Target, the phage tail assembly chaperone protein (E, or 41 or 14): MLSRESILAADDLPREEVSIPEWNGTVFVQTMTGTERDRLEAAYNKEPGKDFRARMAVATVCDETGKRLFSEKDILPLGTKSAAALDRILEVAMRLSAFTKKDVDALEGNSNASPSEDSASSSH

Starting minibinder, 63 residues: MPLSPAEQRELWRRLARKYRSRYLAYRARRKAAGLAGDDDDAGLTSEETIDRIMYIMYLRAVQ

Co-folded model of the target and the binder:
């Protein structure tokens, strides 16, 4: 059984090293905390698509220890960088953060195929 | 004036429908181009990537 202490102490944010040839180096891309995801989703909702690559990088790019490299002040400067470099980060971030085709399928299945809704007269 | 919670959810439903339409449209284009059988996440254009991200975000918001 999980406890408060074991939950809060858990290292639960996997990260993946990503080679960025355009910058002659590597960064790490990590999953988002609940707070980071809420912040990202609020920003995307407010202005859909605006600065989307840069915002994802701010939310996920970290060093080898998981410490974020960027903050909100860096969104505009990151927007001036290579789109190809940012796309390398984006592809890994999308996979780690569940923005894939498989995740669309799962969400659509859940909204239409709830076990309790399947037991009731389904009227879609 | 700020939206009520019910009005906010209805806006999210409209946005989810918008991005579902865009998502399905690009899926159809890729299928017509012979790419649907390897329906992985590689090779999407920036527009297709944005459409999927936005669809997922609004779909989650209305769940």
């Amino acid at each position: 059984m999980l406890s408060r202490e074991s939950i809060l102490a858990a290292d639960d944010l996997p990260r993946e090293e990503v080679s960025i040839p355009e910058w002659n180096g590597t960064v790490f891309v990590q999953t988002m905390t609940g707070t980071e995801r809420d912040r990202l989703e609020a920003a995307y909702n407010k202005e859909p698509g605006k600065d989307f690559r840069a915002r994802m990088a701010v939310a996920t790019v970290c060093d080898e220890t998981g410490k974020r490299l960027f903050s909100e002040k860096d969104i505009l400067p990151l927007g001036t960088k290579s789109a190809a470099a940012l796309d390398r980060i984006l592809e890994v971030a999308m996979r780690l953060s569940a923005f894939t085709k498989k995740d669309v399928d799962a969400l659509e299945g859940n909204s239409n195929a709830s076990p309790s809704e399947d037991s009731a007269s389904s009227s879609h | 004036m700020p939206l009520s919670p019910a009005e906010q959810r209805e806006l999210w439903r409209r946005l989810a429908r918008k991005y579902r339409s865009r998502y399905l449209a690009y899926r159809a284009r890729r299928k017509a181009a012979g790419l649907a059988g390897d329906d992985d996440d590689a090779g999407l254009t920036s527009e297709e990537t944005i459409d999927r991200i936005m669809y997922i975000m609004y779909l989650r918001a209305v769940q």

The site combined a hydrophobic surface, including target Tyr44, Phe52, Met94, Phe99, Val104 and Leu107, with charged residues such as target Arg37, Glu41, Arg53 and Lys101. The binder's second helix made most of the contacts, with help from its first helix and the loop between them. All structures and binding effects here were computed, not measured.

Trial 1 applied p.Tyr19Trp/p.Tyr23Asp/p.Ile53Leu to the starting binder and was predicted to destabilize the complex severely. In the first helix, Tyr19 had grazed target Pro48 and Tyr23 had rested on target Val104. In the second, Ile53 had nestled among target Tyr44, Met94 and Phe99. The variant had no reliable binding position, so its new contacts were unknown.

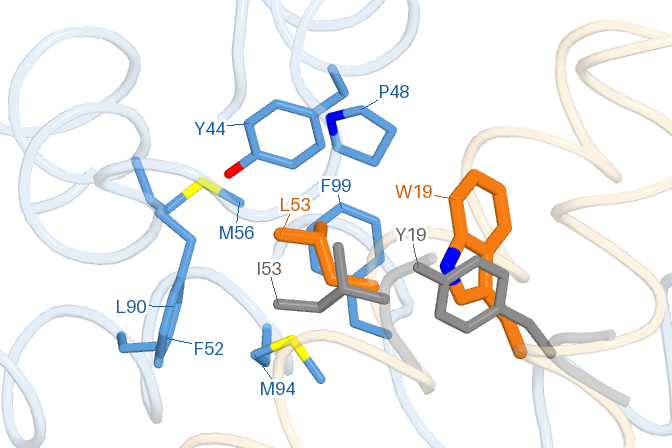
Substitutions p.Ile53Leu/p.Tyr19Trp near target Tyr44, Pro48 and Phe99, with old side chains gray, new ones orange and target residues blue. Throughout, dashed lines are the polar contacts of just the one model drawn; the text follows the consensus of the predictions, so the two can differ.

Trial 2, p.Trp12His/p.Tyr23Trp/p.Gln63Val, was also predicted to be strongly destabilizing, leaving the starting design as the current lead. Binder Trp12 and Gln63 had only brushed the target. Tryptophan may have been too bulky where Tyr23 met target Val104, but no trustworthy structure emerged to confirm it.

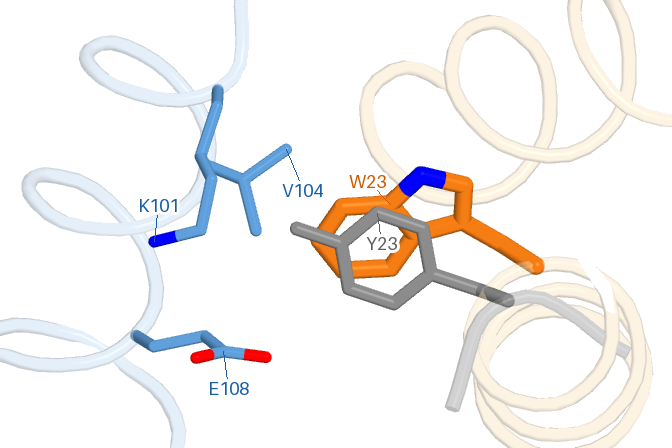
Substitution p.Tyr23Trp beside target Lys101, Val104 and Glu108.

In trial 3, p.Arg52Gln was predicted to stabilize the complex and became the current lead. On the second helix, glutamine kept arginine's hydrogen bond to the backbone of target Phe99 while giving up packing against target Thr100 and Val104. A close approach between binder Arg27 and target Lys101, both positive, also disappeared. Reduced charge repulsion plausibly outweighed the lost packing.

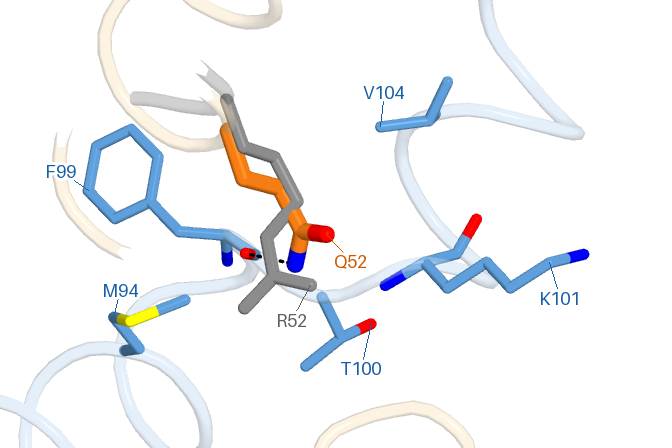
Substitution p.Arg52Gln with target Phe99, Thr100, Lys101 and Val104.

Trial 4 tested p.Tyr23Trp/p.Thr49Val/p.Ile53Leu, which was predicted to destabilize the complex greatly. Binder Thr49 had lain against target Leu90 and Met94, and Ile53 now also reached target Phe52. Valine removes threonine's hydroxyl and leucine moves isoleucine's branch point. Either change, or the larger ring at binder position 23, could explain why no convincing fit remained.

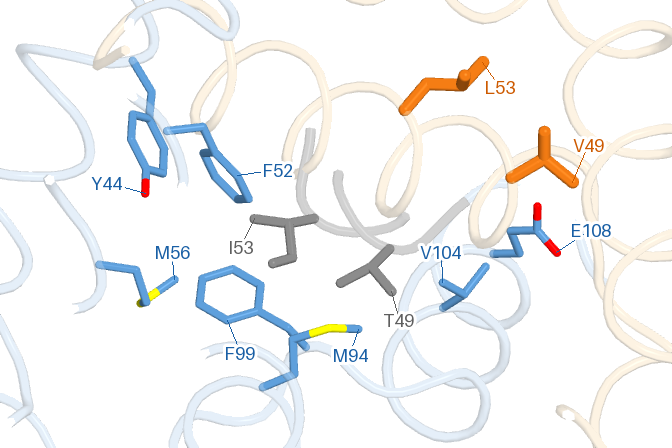
Substitutions p.Ile53Leu/p.Thr49Val, overlaid on the earlier pose, near target Tyr44, Phe52, Met94 and Phe99.

For trial 5, p.Trp12Asp/p.Ile56Ser/p.Met57Trp, the prediction was a large destabilization. In the current lead, Trp12 hydrogen-bonded to target Asn45, Ile56 touched target Phe99, Val104 and Leu107, and Met57 lay along target Glu41 and Tyr44. Shrinking one hydrophobic side chain while enlarging its neighbor may have spoiled the helix's fit, though the variant's placement was uncertain.

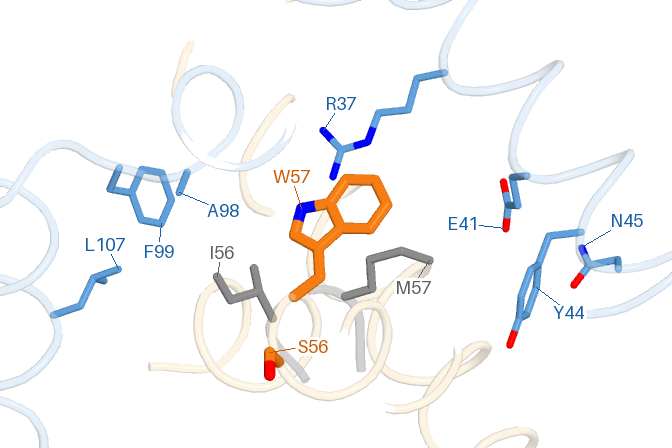
Substitutions p.Met57Trp/p.Ile56Ser among target Glu41, Tyr44, Phe99 and Leu107.

Trial 6 combined p.Tyr23Glu/p.Gln52Tyr/p.Ile53Leu and was predicted to destabilize the complex sharply, with no dependable bound arrangement. It put a charge where a ring had covered target Val104 and replaced the amide that bonded to the backbone of target Phe99. Binder Leu53 again came with other substitutions, so its own effect was unresolved.

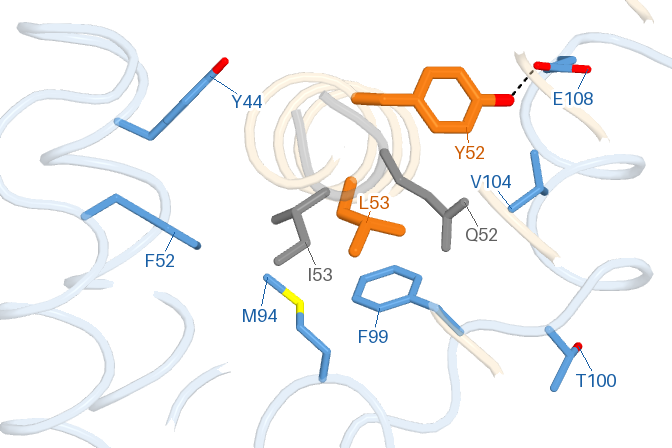
Substitutions p.Ile53Leu/p.Gln52Tyr near target Tyr44, Met94, Phe99 and Thr100.

Trial 7 made p.Ile56Ser alone, and this was predicted to destabilize the complex severely. The binder no longer settled clearly on the target. A small, polar serine probably could not replace the hydrophobic surface that isoleucine had offered target Phe99, Val104 and Leu107. This substitution could by itself account for trial 5.

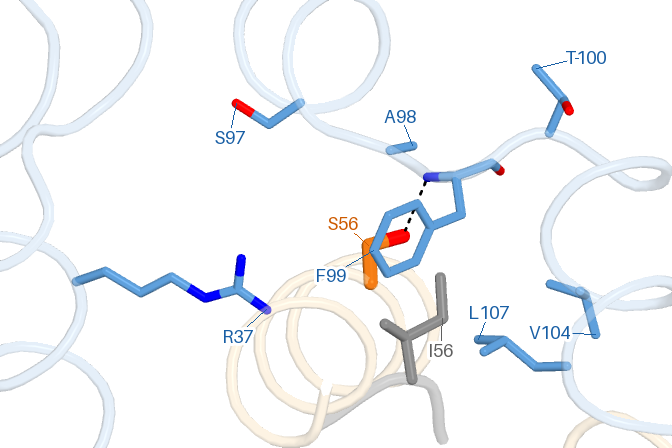
Substitution p.Ile56Ser facing target Phe99, Val104 and Leu107.

With p.Thr49Phe/p.Gln52Phe/p.Arg60Tyr, trial 8 was predicted to be heavily destabilizing. Binder Arg60 had sat near the like charge of target Arg37, but it also hydrogen-bonded to the backbone of target Ala98 and leaned on target Leu107. Aromatic rings along the second helix may have sacrificed backbone bonds and crowded the interface; no credible complex was available to check.

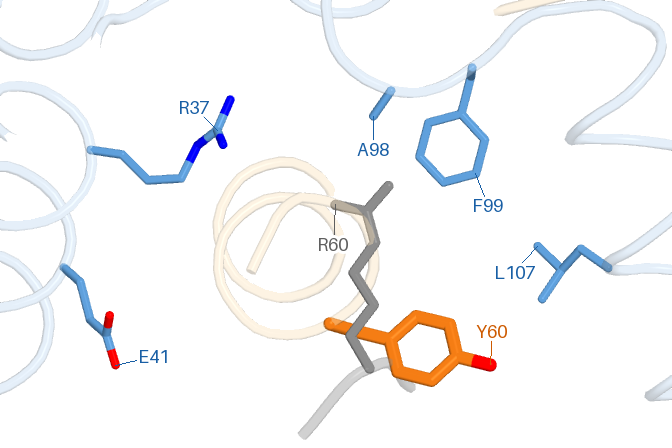
Substitution p.Arg60Tyr beside target Arg37, Ala98 and Leu107.

Trial 9, p.Trp12Arg/p.Ala25Glu/p.Thr49Ile, was predicted to destabilize the complex greatly and left the binding position unclear. Binder Ala25 had no lasting contact. Likelier causes were losing Trp12's bond to target Asn45 or putting a larger branched side chain against target Leu90 and Met94.

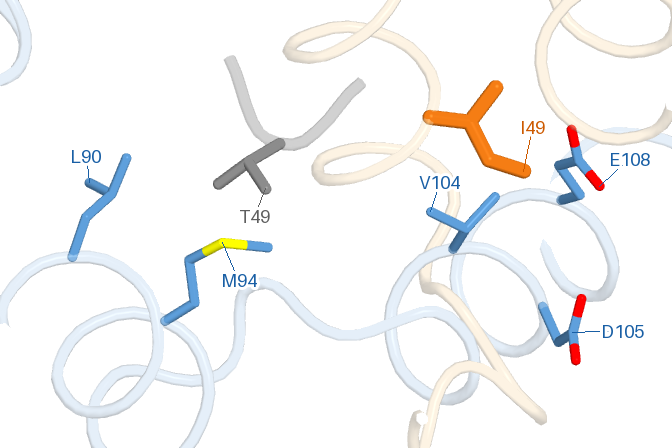
Substitution p.Thr49Ile, superimposed on the earlier pose, near target Leu90 and Met94.

In trial 10, p.Ile56Trp was predicted to destabilize the complex strongly. Tryptophan is hydrophobic, yet no reliable fit was found. Taken with the serine result, this suggested that the space between target Phe99, Val104 and Leu107 selected for size or shape as well as greasiness.

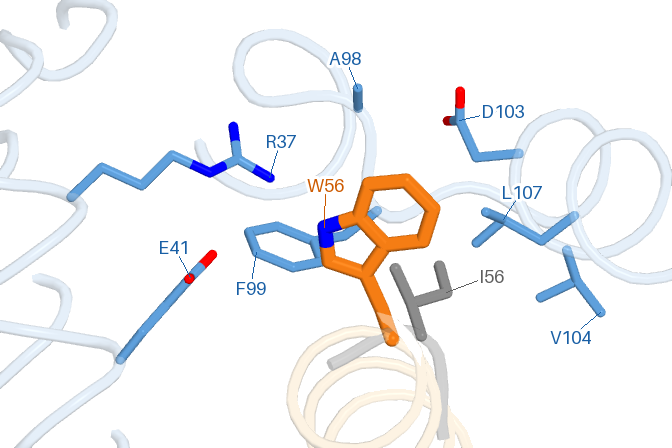
Substitution p.Ile56Trp, overlaid on the earlier pose, among target Phe99, Val104 and Leu107.

Trial 11 introduced p.Pro2Ala/p.Gln8Leu/p.Ile53Asn, with a large predicted destabilization and no settled binding mode. Binder Pro2 had made no steady contact and Gln8 had only skimmed target Asn45. Suspicion therefore fell on Asn53, since burying a polar amide among target Tyr44, Phe52, Met94 and Phe99 would probably be costly.

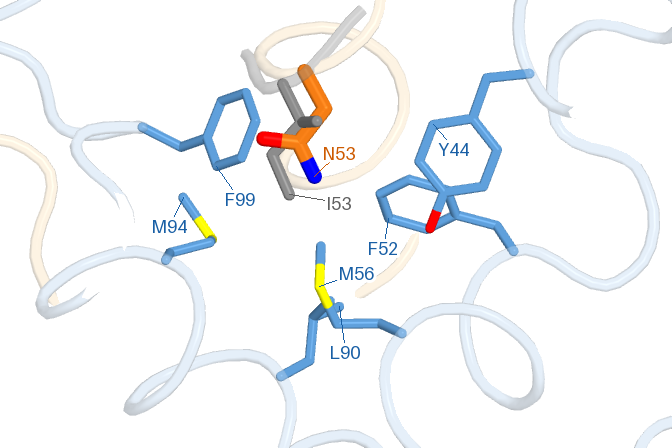
Substitution p.Ile53Asn, placed on the earlier pose, among target Tyr44, Phe52, Met94 and Phe99.

The substitutions of trial 12, p.Tyr19Trp/p.Asp40Ala/p.Tyr55Thr, were predicted to destabilize the complex severely. Binder Tyr55 had covered target Val104 and hydrogen-bonded to target Glu108, a reach threonine probably lacked. Alanine also removed the loop's negative Asp40 from beside target Lys101. The variant's own contacts could not be established.

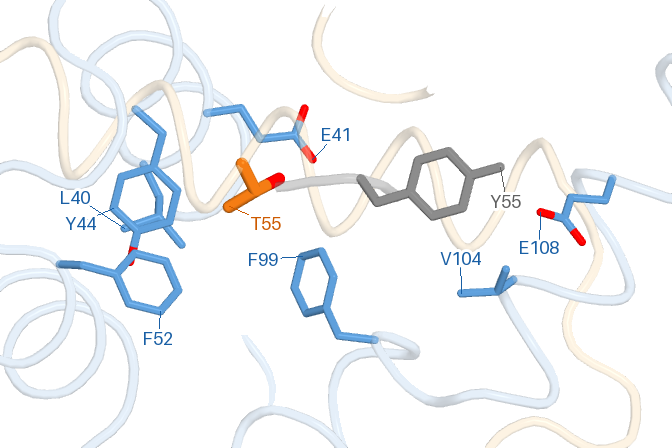
Substitution p.Tyr55Thr, overlaid on the earlier pose, with target Phe99, Val104 and Glu108.

Trial 13, p.Leu11Phe/p.Leu15Lys/p.Ser46Arg, was predicted to stabilize the complex, and all three joined Gln52 in the current lead. Ser46, on the second helix, had hydrogen-bonded to target Arg53 and Asp87. Arginine instead bonded to the backbone of target Gly49 and lay against target Phe52, despite the nearby positive charge of target Arg53. In the first helix, Phe11 grazed target Asn45 and Lys15 made no lasting contact. Elsewhere, binder Arg60 gained a bond to the backbone of target Ser97 and packing against target Ala98, while binder Thr49 lost touch with target Leu90. Arg46 seemed the likeliest contributor but was never tested alone.

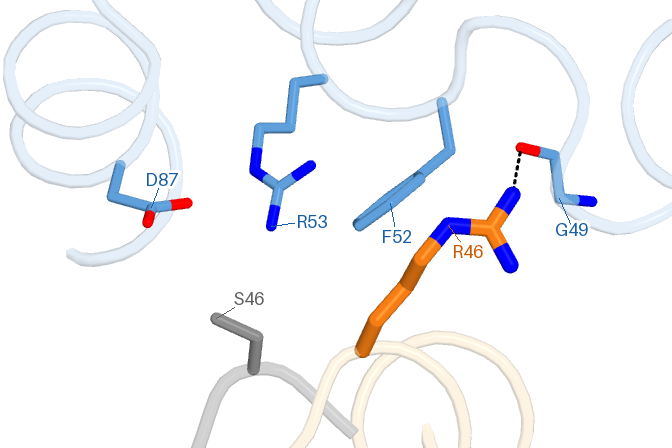
Substitution p.Ser46Arg with target Gly49, Phe52, Arg53 and Asp87.

Trial 14 made p.Ile56Leu, which was predicted to destabilize the complex sharply. Leucine matches isoleucine in size and is similarly hydrophobic, yet the binder could not be placed with confidence. With smaller, larger and equal-sized replacements all disfavored, target Phe99, Val104 and Leu107 appeared to prefer isoleucine's particular shape.

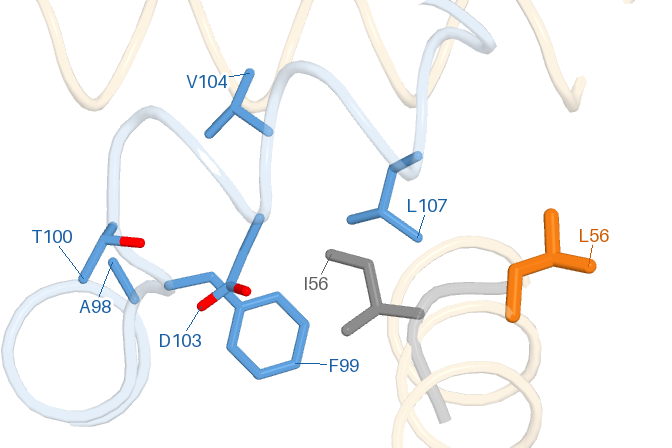
Substitution p.Ile56Leu beside target Phe99, Val104 and Leu107.

In trial 15, p.Arg27Asp/p.Met54Leu/p.Gln63Asn was predicted to be strongly destabilizing, with no clear bound structure. Binder Arg27 had rested against target Lys101, and Met54 against target Tyr44 and Pro48. Aspartate might seem a better partner for lysine, but any attraction may have been outweighed by losing the reach of these long, flexible side chains.

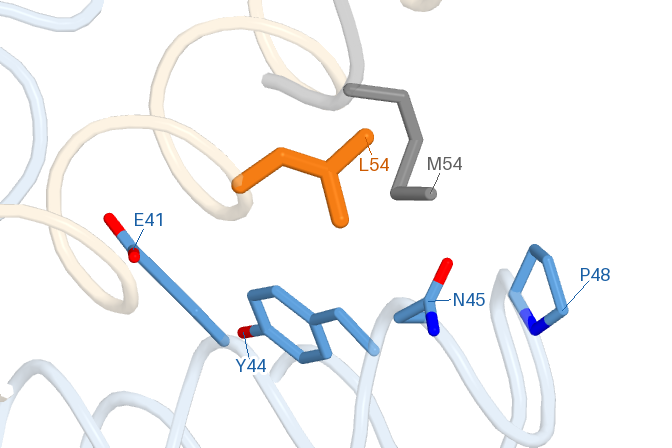
Substitution p.Met54Leu, superimposed on the earlier pose, near target Tyr44 and Pro48.

Trial 16 tested p.Asp41Asn and was predicted to destabilize the complex greatly. The loop aspartate had touched target Thr100 and hydrogen-bonded to the backbone of target Lys101. Asparagine lost those contacts and only brushed target Glu91 and Met94. A charged carboxylate generally accepts hydrogen bonds more strongly than a neutral amide, which may have held the loop in place.

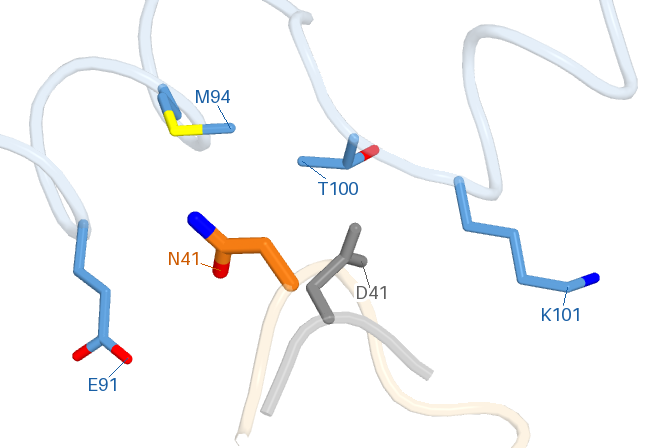
Substitution p.Asp41Asn with target Glu91, Met94, Thr100 and Lys101.

For trial 17, p.Arg27Glu/p.Asp40Gln/p.Arg60Trp, a severe destabilization was predicted, and the binding geometry was uncertain. Binder Arg27 and Asp40 had both contacted target Lys101. Tryptophan probably could not reproduce Arg60's bonds to the backbone of target Ser97 and Ala98, even though it removed a positive charge near target Arg37.

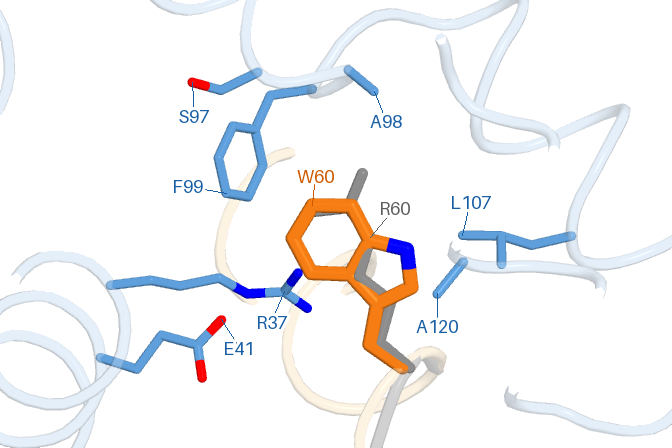
Substitution p.Arg60Trp, overlaid on the earlier pose, near target Arg37, Ser97 and Ala98.

Trial 18 introduced p.Tyr26Met/p.Thr49Lys/p.Ala61Lys, which was predicted to stabilize the complex and became the current lead. Lys49 kept threonine's contacts with target Phe52 and Met94 and added salt bridges to target Asp87 and Glu91. Lysine suits such a boundary, with a hydrocarbon stem for packing and a charged tip for nearby acids. Lys61 formed a salt bridge to target Glu41 where alanine had made no steady contact, and binder Gln52 gained packing against target Thr100. Binder position 26 had no lasting contact before or after, so the lysines probably drove the gain, in unknown proportions.

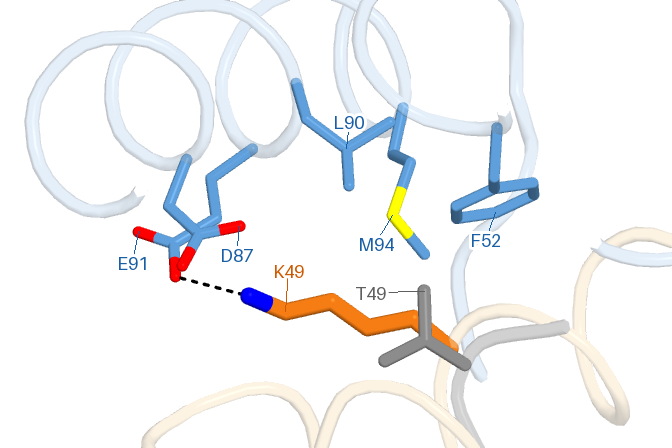
Substitution p.Thr49Lys with target Phe52, Asp87, Glu91 and Met94.

The best design overall carried p.Leu11Phe/p.Leu15Lys/p.Tyr26Met/p.Ser46Arg/p.Thr49Lys/p.Arg52Gln/p.Ala61Lys. It was predicted to form a far more stable complex than the starting binder, with a confidently modelled interface.

Final sequence: MPLSPAEQREFWRRKARKYRSRYLAMRARRKAAGLAGDDDDAGLTREEKIDQIMYIMYLRKVQ

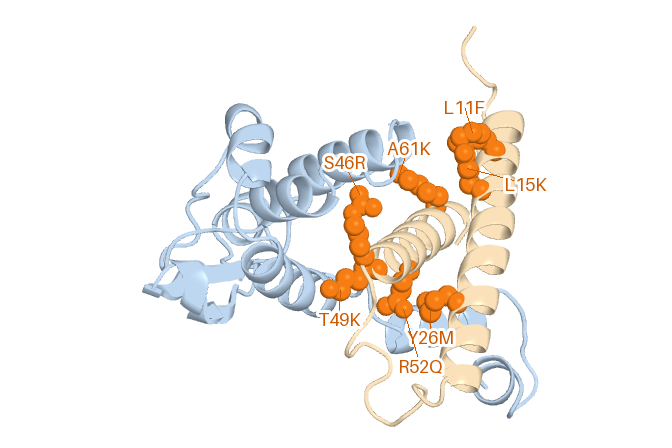
The whole final complex, with the target pale blue, the binder pale orange and side chains that differ from the start as orange spheres.

The predictions favored a binder with a closely fitted hydrophobic face on its second helix: Ile53 against target Tyr44, Phe52, Met94 and Phe99, and Ile56 against target Phe99, Val104 and Leu107. Binder Met54, Tyr55, Met57 and the first helix's Tyr23 extended that surface. Around it, the favored binder side chains hydrogen-bonded to the target's backbone, namely Asp41, Arg46, Gln52 and Arg60, or paired with its acids, as Lys49 and Lys61 did.

The clearest changes to avoid were reshaping binder Ile56 and neutralizing Asp41, where even conservative substitutions carried a large predicted cost. Replacing binder Tyr23 or Ile53, putting hydrophobic residues at position 49, or putting aromatic rings at 52 or 60 also looked risky, although those were tried only in combinations. The predicted gains came from keeping the hydrophobic center intact while changing the residues around it.